Side-chain swaps in a nanobody against a BrnT family toxin

The target is a bacterial BrnT family toxin: MEIRFLYQGQHFIWNAEKAATNLLKHGISCQTACEIFFDPFVRLTEADDSGEKRAAALGLAEDWSLLFVVHLLREEDSIRIISARQATSHERKAYEEGE

The starting nanobody, numbered sequentially along its chain, is: EVQLVESGGGLVQPGGSLRLSCAASGFTISSNVMSWVRQAPGKGLEWIGRINVFAITYYNPSLKSLVTISRDNSKNTLYLQMNSLRAEDTATYYCARAHRGRKPGSRGGDIEYDYWGQGTTVTVSS

Computed backbone of the complex, before any changes:
């Protein structure tokens, strides 16, 4: 089932079943994942080998968690959330040093 | 070499509109946080707004209804659209590349500028 979510004027979409699995595995809701795109210094980085138009965002949620969010940019100005997890210590170091 | 060049300033009548441009070279605008900042004669710097790598914008609340920041990635150019201009909007307008400050701090609030344009002057006068 597709979920459509409007957050601060930006449209987000995700699969409800995959979002539930992600929440059980990583403790991160897709609603929380959306927050990182509003971090002024959110970083666009490469996702794991997906073979698709997938990318990763590394940024701060409102609770100051640093999250790694795999997503697709859609031409209709929607962002599809694929998965979300806490950043690794390496990723946090890169983010904090402005890499 | 990083360069930022503003253009599009000039004399406009009160109530008018103007679009400023900021052409970037030496880096990719869409991969960076960009800001517009202005300075009225004899005054300090006033932040107008910023655009992040996902094209999400954030504005000075006092200017939010009057300005729009956008970019054209194919031209590597940042824009500032200004509407309903008033004499108090007379200023030099700068674009700047922003980055997160290195101080421990608040979520996304610690902003520093490493490159500035030369500015373009807007005069709003009858």
């Amino acid at each position: 089932m597709e979920i459509r979510f409007l957050y601060q004027g930006q449209h987000f979409i995700w699969n409800a079943e995959k979002a539930a699995t992600n929440l059980l595995k990583h403790g991160i809701s897709c609603q929380t994942a959306c927050e990182i795109f509003f971090d002024p210094f959110v970083r666009l980085t490469e996702a794991d080998d997906s073979g698709e138009k997938r990318a990763a965002a590394l940024g701060l949620a409102e609770d100051w968690s640093l999250l790694f969010v795999v997503h697709l940019l859609r031409e209709e100005d929607s962002i599809r959330i694929i998965s979300a997890r806490q950043a690794t210590s390496h990723e946090r170091k890169a983010y904090e040093e402005g890499e | 070499e990083v360069q930022l060049v503003e253009s599009g300033g000039g004399l406009v009548q009160p109530g008018g509109s103007l679009r400023l441009s900021c052409a970037a070279s030496g880096f990719t605008i869409s991969s960076n946080v960009m800001s517009w900042v202005r300075q009225a004669p004899g005054k300090g710097l006033e932040w107008i707004g910023r655009i992040n790598v996902f094209a999400i914008t954030y504005y000075n609340p006092s200017l939010k209804s009057l300005v729009t920041i956008s970019r054209d990635n194919s031209k590597n150019t940042l824009y500032l659209q200004m509407n309903s201009l008033r004499a108090e909007d007379t200023a030099t307008y700068y674009c700047a590349r922003a980055h997160r400050g290195r101080k421990p701090g608040s979520r996304g609030g610690d902003i520093e500028y490493d490159y500035w344009g030369q500015g373009t002057t807007v005069t709003v006068s009858s």

All structures and effects on binding are predictions rather than measurements, and they may be mistaken.

N52→M, in the nanobody's CDR2, is expected to reduce affinity. The asparagine hydrogen-bonds to the target backbone at F37 and D39 and rests against target P40. Methionine has no amide to make those bonds, which probably explains the loss, though the mutant cannot be placed reliably on the target.

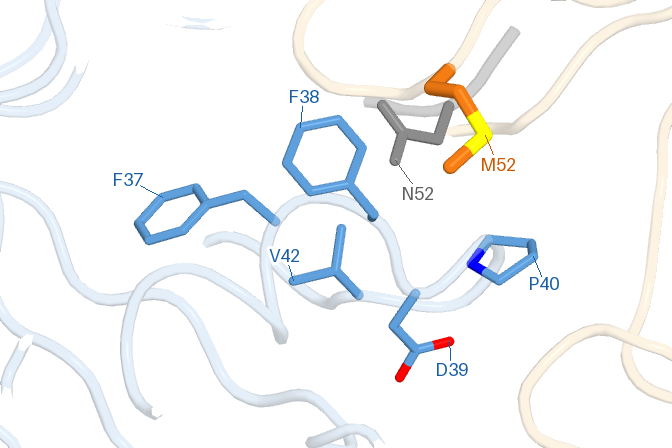
N52→M near target F37, D39 and P40, with the old side chain in gray, the new one in orange and target residues in blue. These views use one predicted model apiece and draw its polar contacts as dashes; the text follows the consensus of the predictions, so the two can differ.

With I56→Y, also in CDR2, the modelled interaction gets weaker. Isoleucine lies against the rings of target F37 and F38. The mutant's pose is uncertain, but a larger, flat side chain may fit that pair less well than a branched aliphatic one.

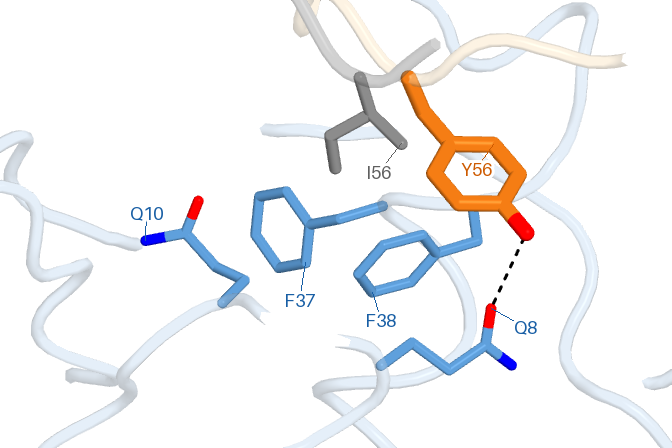
I56→Y beside target Q8, Q10, F37 and F38.

I56→R ranks far worse than the starting design. No dependable structure emerges, so I can only infer that a long, charged side chain is a poor substitute for hydrocarbon against the target's two phenylalanines.

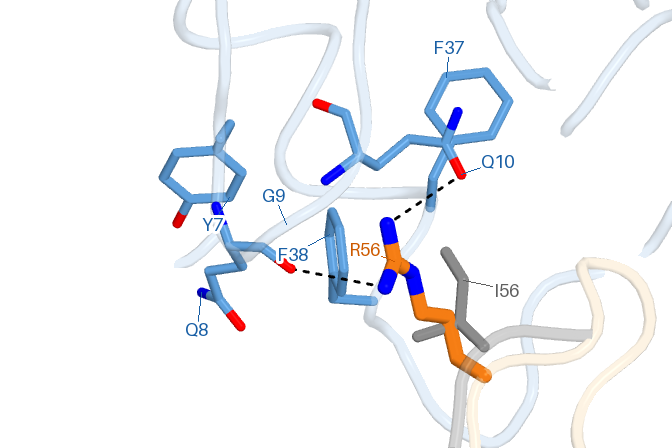
I56→R with target Y7 through Q10, F37 and F38.

F54→Q in CDR2 is predicted to diminish binding sharply. The phenylalanine covers a mostly nonpolar target patch made of F37, V42, L44, A57, H71 and L73. Where glutamine would sit is unclear, but its polar amide presumably gains little by giving up water for such a surface.

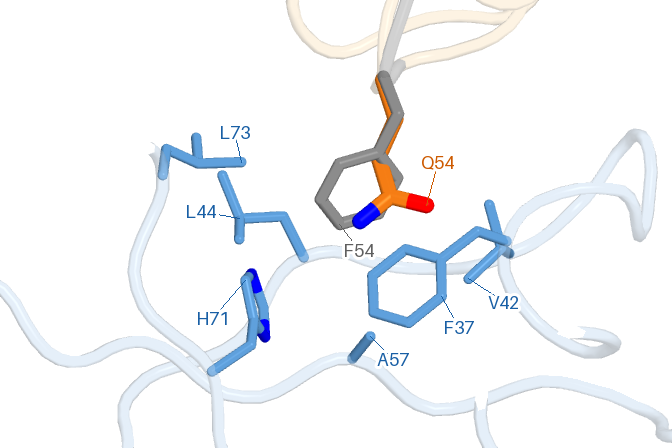
F54→Q laid onto the earlier design's pose, among target F37, V42, L44, A57, H71 and L73.

The neighboring swap V53→W is computed to be strongly unfavorable. Valine makes a nonpolar contact with target V42. The much larger indole may crowd this spot, although the mutant complex is too uncertain to show a clash.

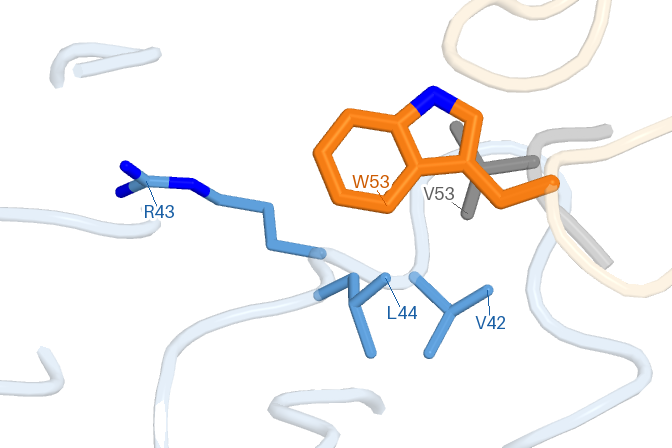
V53→W next to target V42, R43 and L44.

In CDR3, H99→S ranks worse. The histidine only grazes target F41, and the serine mutant has no trustworthy pose, so the contacts do not explain the loss.

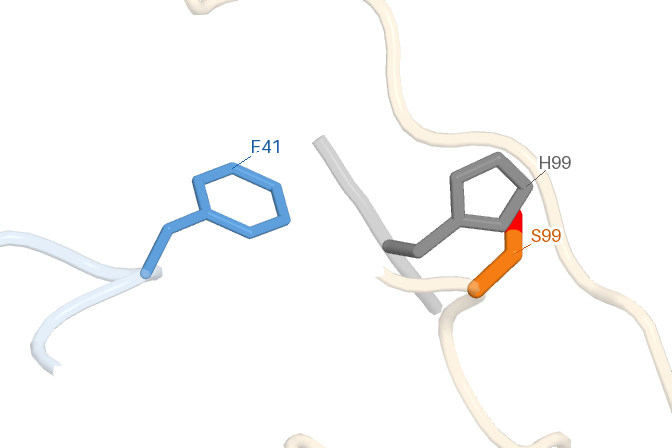
H99→S near target F41.

D110→V, also in CDR3, leaves predicted affinity about the same. Both side chains just brush target F41, so the added hydrocarbon finds little to cover. Elsewhere, binder R107 loses its packing against target L60. The starting design remains the incumbent.

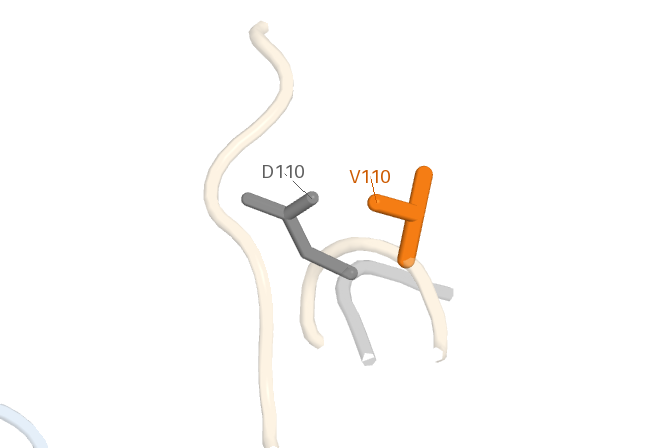
D110→V, with no target residue close enough to draw.

V53→A is expected to enhance affinity, and this mutant becomes the incumbent. Alanine hardly reaches target V42, which valine leaned on, and binder R107 gives up its packing against target W64. Losing contacts does not itself explain a gain. Since tryptophan fares so badly here, a smaller residue may let CDR2 settle more comfortably.

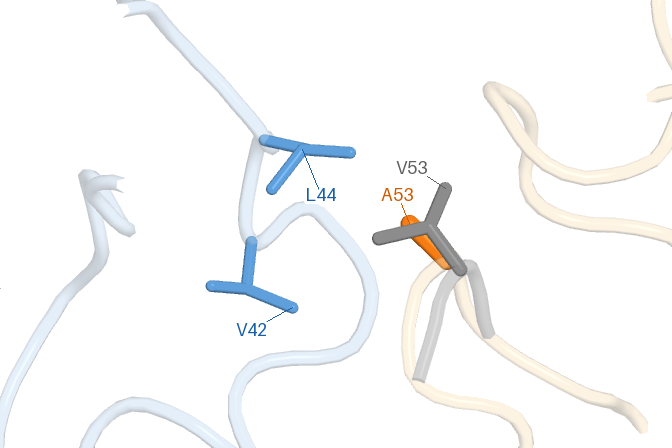
V53→A beside target V42 and L44.

On that background, I56→A makes the modelled interaction much weaker. The mutant's placement is unreliable, but a methyl group probably cannot cover target F37 and F38 as isoleucine does. Together with the tyrosine and arginine results, this suggests a need for a medium-sized aliphatic side chain.

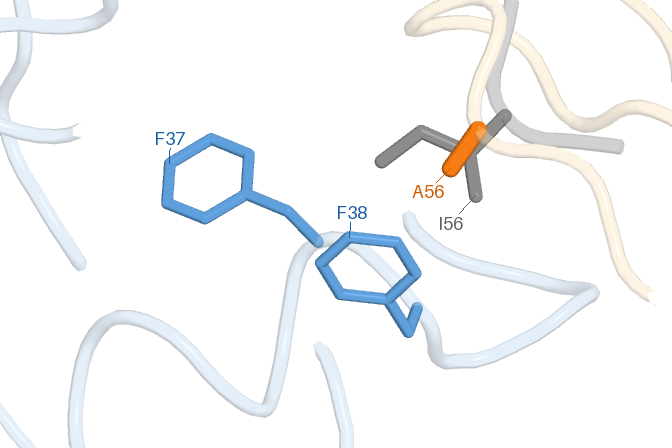
I56→A with target F37 and F38.

F54→V is predicted to boost binding and is carried forward alongside A53. Valine keeps target F37 and V42 but, in this model, gives up the ring's contacts with L44, A57, H71 and L73. Meanwhile binder I56 picks up target Q10, and binder R107 gains a hydrogen bond to the backbone of target L60. Set beside glutamine, the result suggests that nonpolar character matters more here than reach.

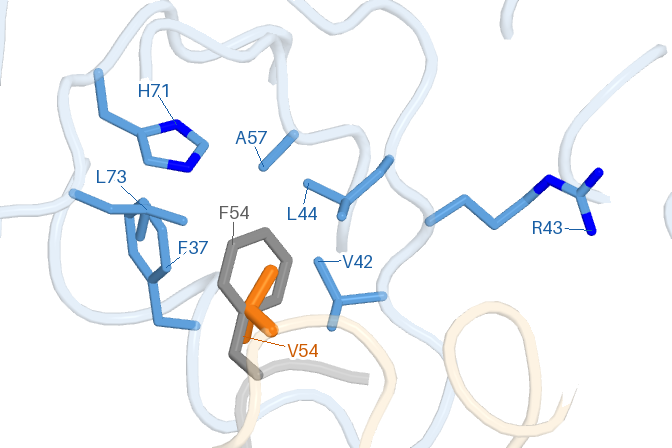
F54→V among target F37, V42, L44, A57, H71 and L73.

R107→E, a charge reversal in CDR3, is computed to be unfavorable. The incumbent's arginine hydrogen-bonds to the target backbone at E35 and L60, lies along target L60, A61, E62 and W64, and forms a salt bridge with E62. Glutamate retains only W64, the pose shifts, and binder R100 loses its packing on target Y95. A carboxylate can neither donate those hydrogen bonds nor pair with another glutamate, which is the likely cause.

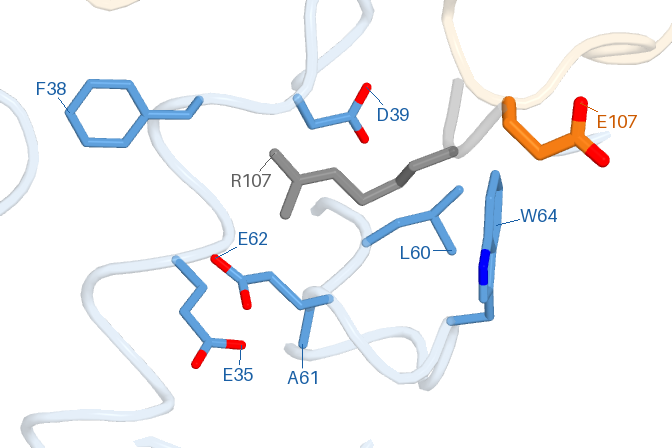
R107→E with target E35, L60, A61, E62 and W64.

A53→R is expected to reduce affinity greatly. Where alanine lightly touches target V42 and L44, arginine makes a hydrogen bond to the backbone of target F41 and a salt bridge with target E99. However, it also brings its positive charge close to target R43, and binder N52 no longer rests on target P40. Repulsion and bulk seem to outweigh the new polar bonds.

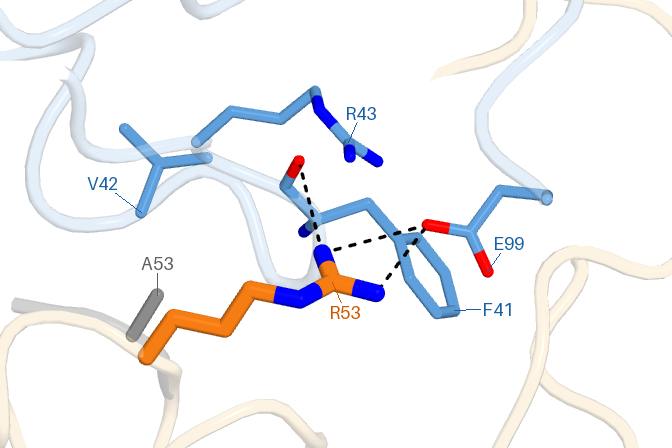
A53→R near target F41, V42, R43 and E99.

With V33→L in CDR1, the modelled interaction gets stronger, and the swap joins the incumbent. Valine contacts target F41, whereas leucine reaches both F41 and P40. The extra carbon plausibly lets it bury more of these adjacent nonpolar rings in the target loop.

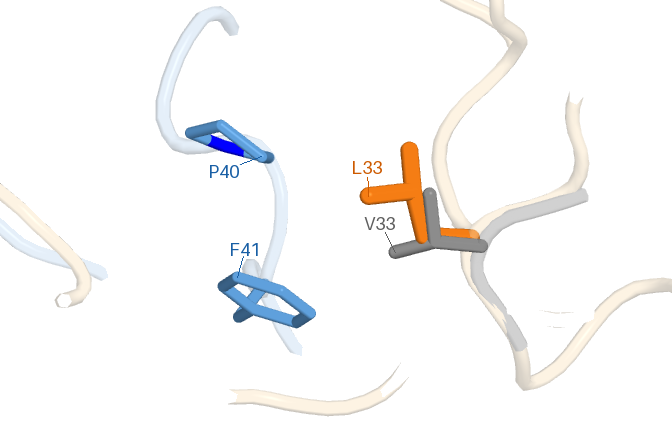
V33→L against target P40 and F41.

S106→A in CDR3 is computed to be neutral and is not kept. Serine and alanine alike only skim target W64, so the hydroxyl appears to contribute little.

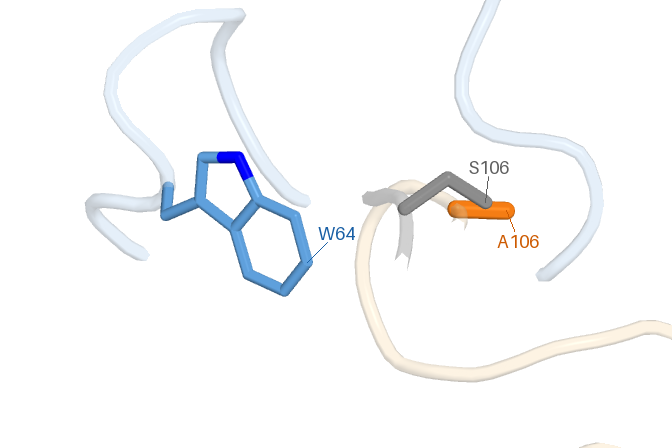
S106→A near target W64.

A98→G, near the start of CDR3, ranks about level with the incumbent, which stays. The residue has only marginal contact with target F41, with or without its methyl group.

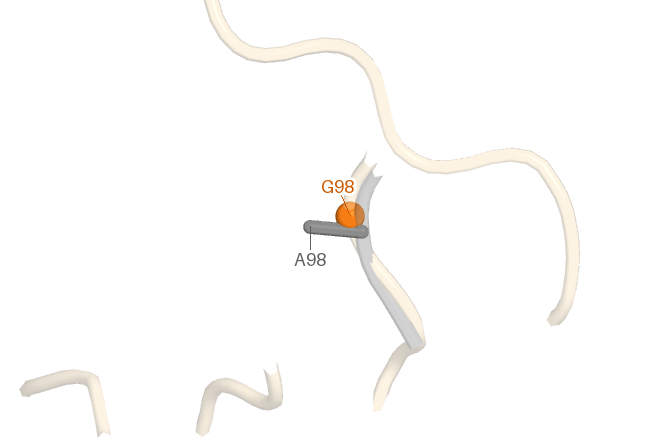
A98→G, with no target residue within drawing distance.

L33→I is predicted to diminish binding severely. Both isomers sit against target P40 and F41, so the contacts do not account for the drop. Isoleucine, like the original valine, branches next to the backbone, and that shape may suit the site less well than leucine's, but this is a guess.

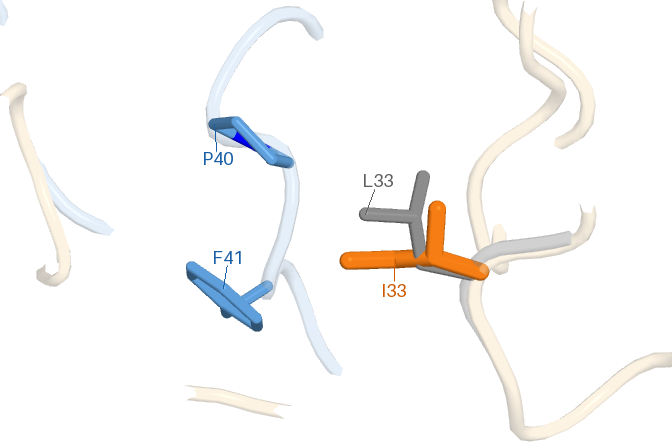
L33→I beside target P40 and F41.

G105→K in CDR3 makes no appreciable difference to predicted binding, and glycine is retained. For all its length and charge, lysine makes just the glancing contact with target W64 that glycine does.

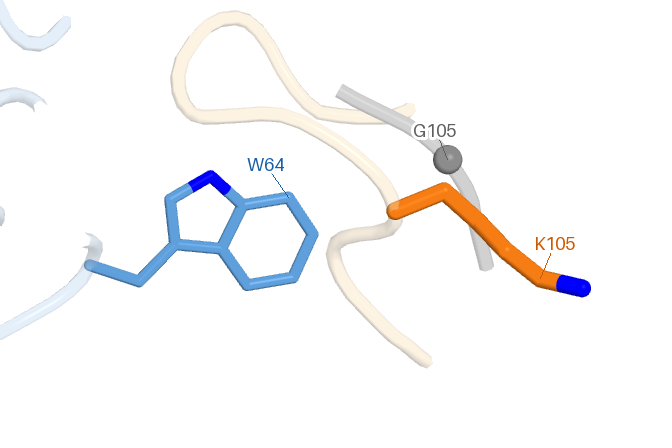
G105→K near target W64.

After V54→Y, the modelled interaction is about as strong as before, so valine stays. Tyrosine keeps the contacts that the incumbent's valine makes with target F37, V42 and L44, extends to A57 and H71, and hydrogen-bonds to H71. Binder R107 gains a hydrogen bond to the backbone of target A61, while binder I56 loses target Q10. The cost of accommodating the ring and desolvating its hydroxyl may cancel what it adds.

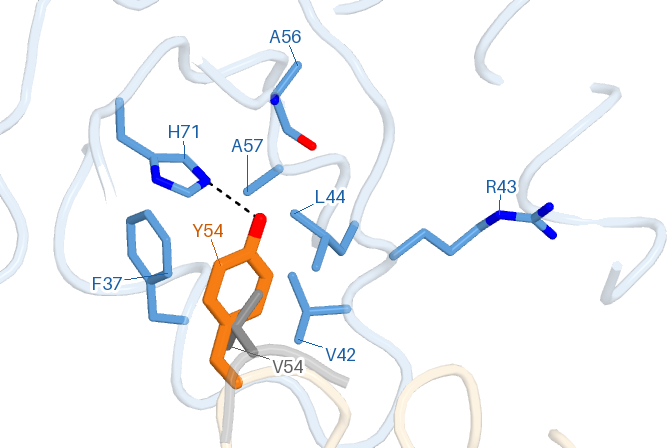
V54→Y among target F37, V42, L44, A57 and H71.

The best design overall is V33→L + V53→A + F54→V, which ranks far better than the start and has a confidently predicted interface. Its sequence is: EVQLVESGGGLVQPGGSLRLSCAASGFTISSNLMSWVRQAPGKGLEWIGRINAVAITYYNPSLKSLVTISRDNSKNTLYLQMNSLRAEDTATYYCARAHRGRKPGSRGGDIEYDYWGQGTTVTVSS

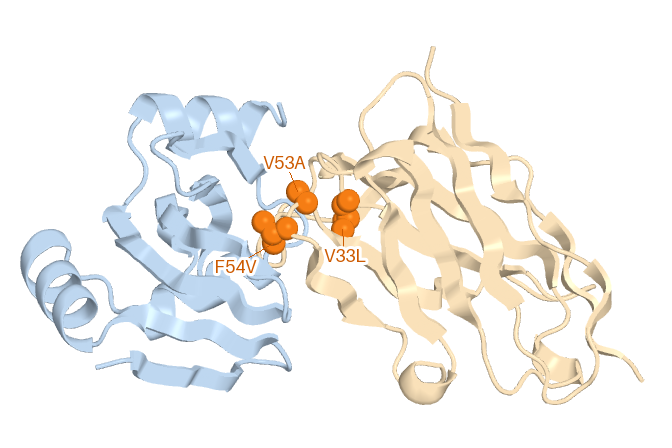
The whole final complex, with the target in pale blue, the binder in pale orange and the side chains that differ from the start as orange spheres.

Against this target, the predictions favor well-fitted nonpolar side chains over the stretch from target F37 to L44. Binder position 33 does best with leucine on target P40 and F41, which binder I111 also contacts. Position 56 prefers isoleucine on target F37 and F38 to every alternative tried. Position 54 needs hydrophobic surface against target F37 and V42, with valine sufficient and tyrosine comparable, and position 53 does best when small.

The predictions also favor polar side chains that engage the target backbone: binder N52 at F37 and D39, and binder R107 at L60, close to the target's acidic E62. Binder R100 bonds similarly to target Y95 and E96, though neither it nor I111 is tested by a swap. Binder H99 is preferred to serine for reasons that are unclear, while the swaps at the peripheral positions 98, 105, 106 and 110 change little.

The binder choices to avoid, as computed, are isoleucine at 33, methionine at 52, bulk at 53, glutamine at 54, a tiny, aromatic or positively charged residue at 56, and negative charge at 107. Extra contacts alone are a poor guide, since shape and chemical match appear to matter more on this surface.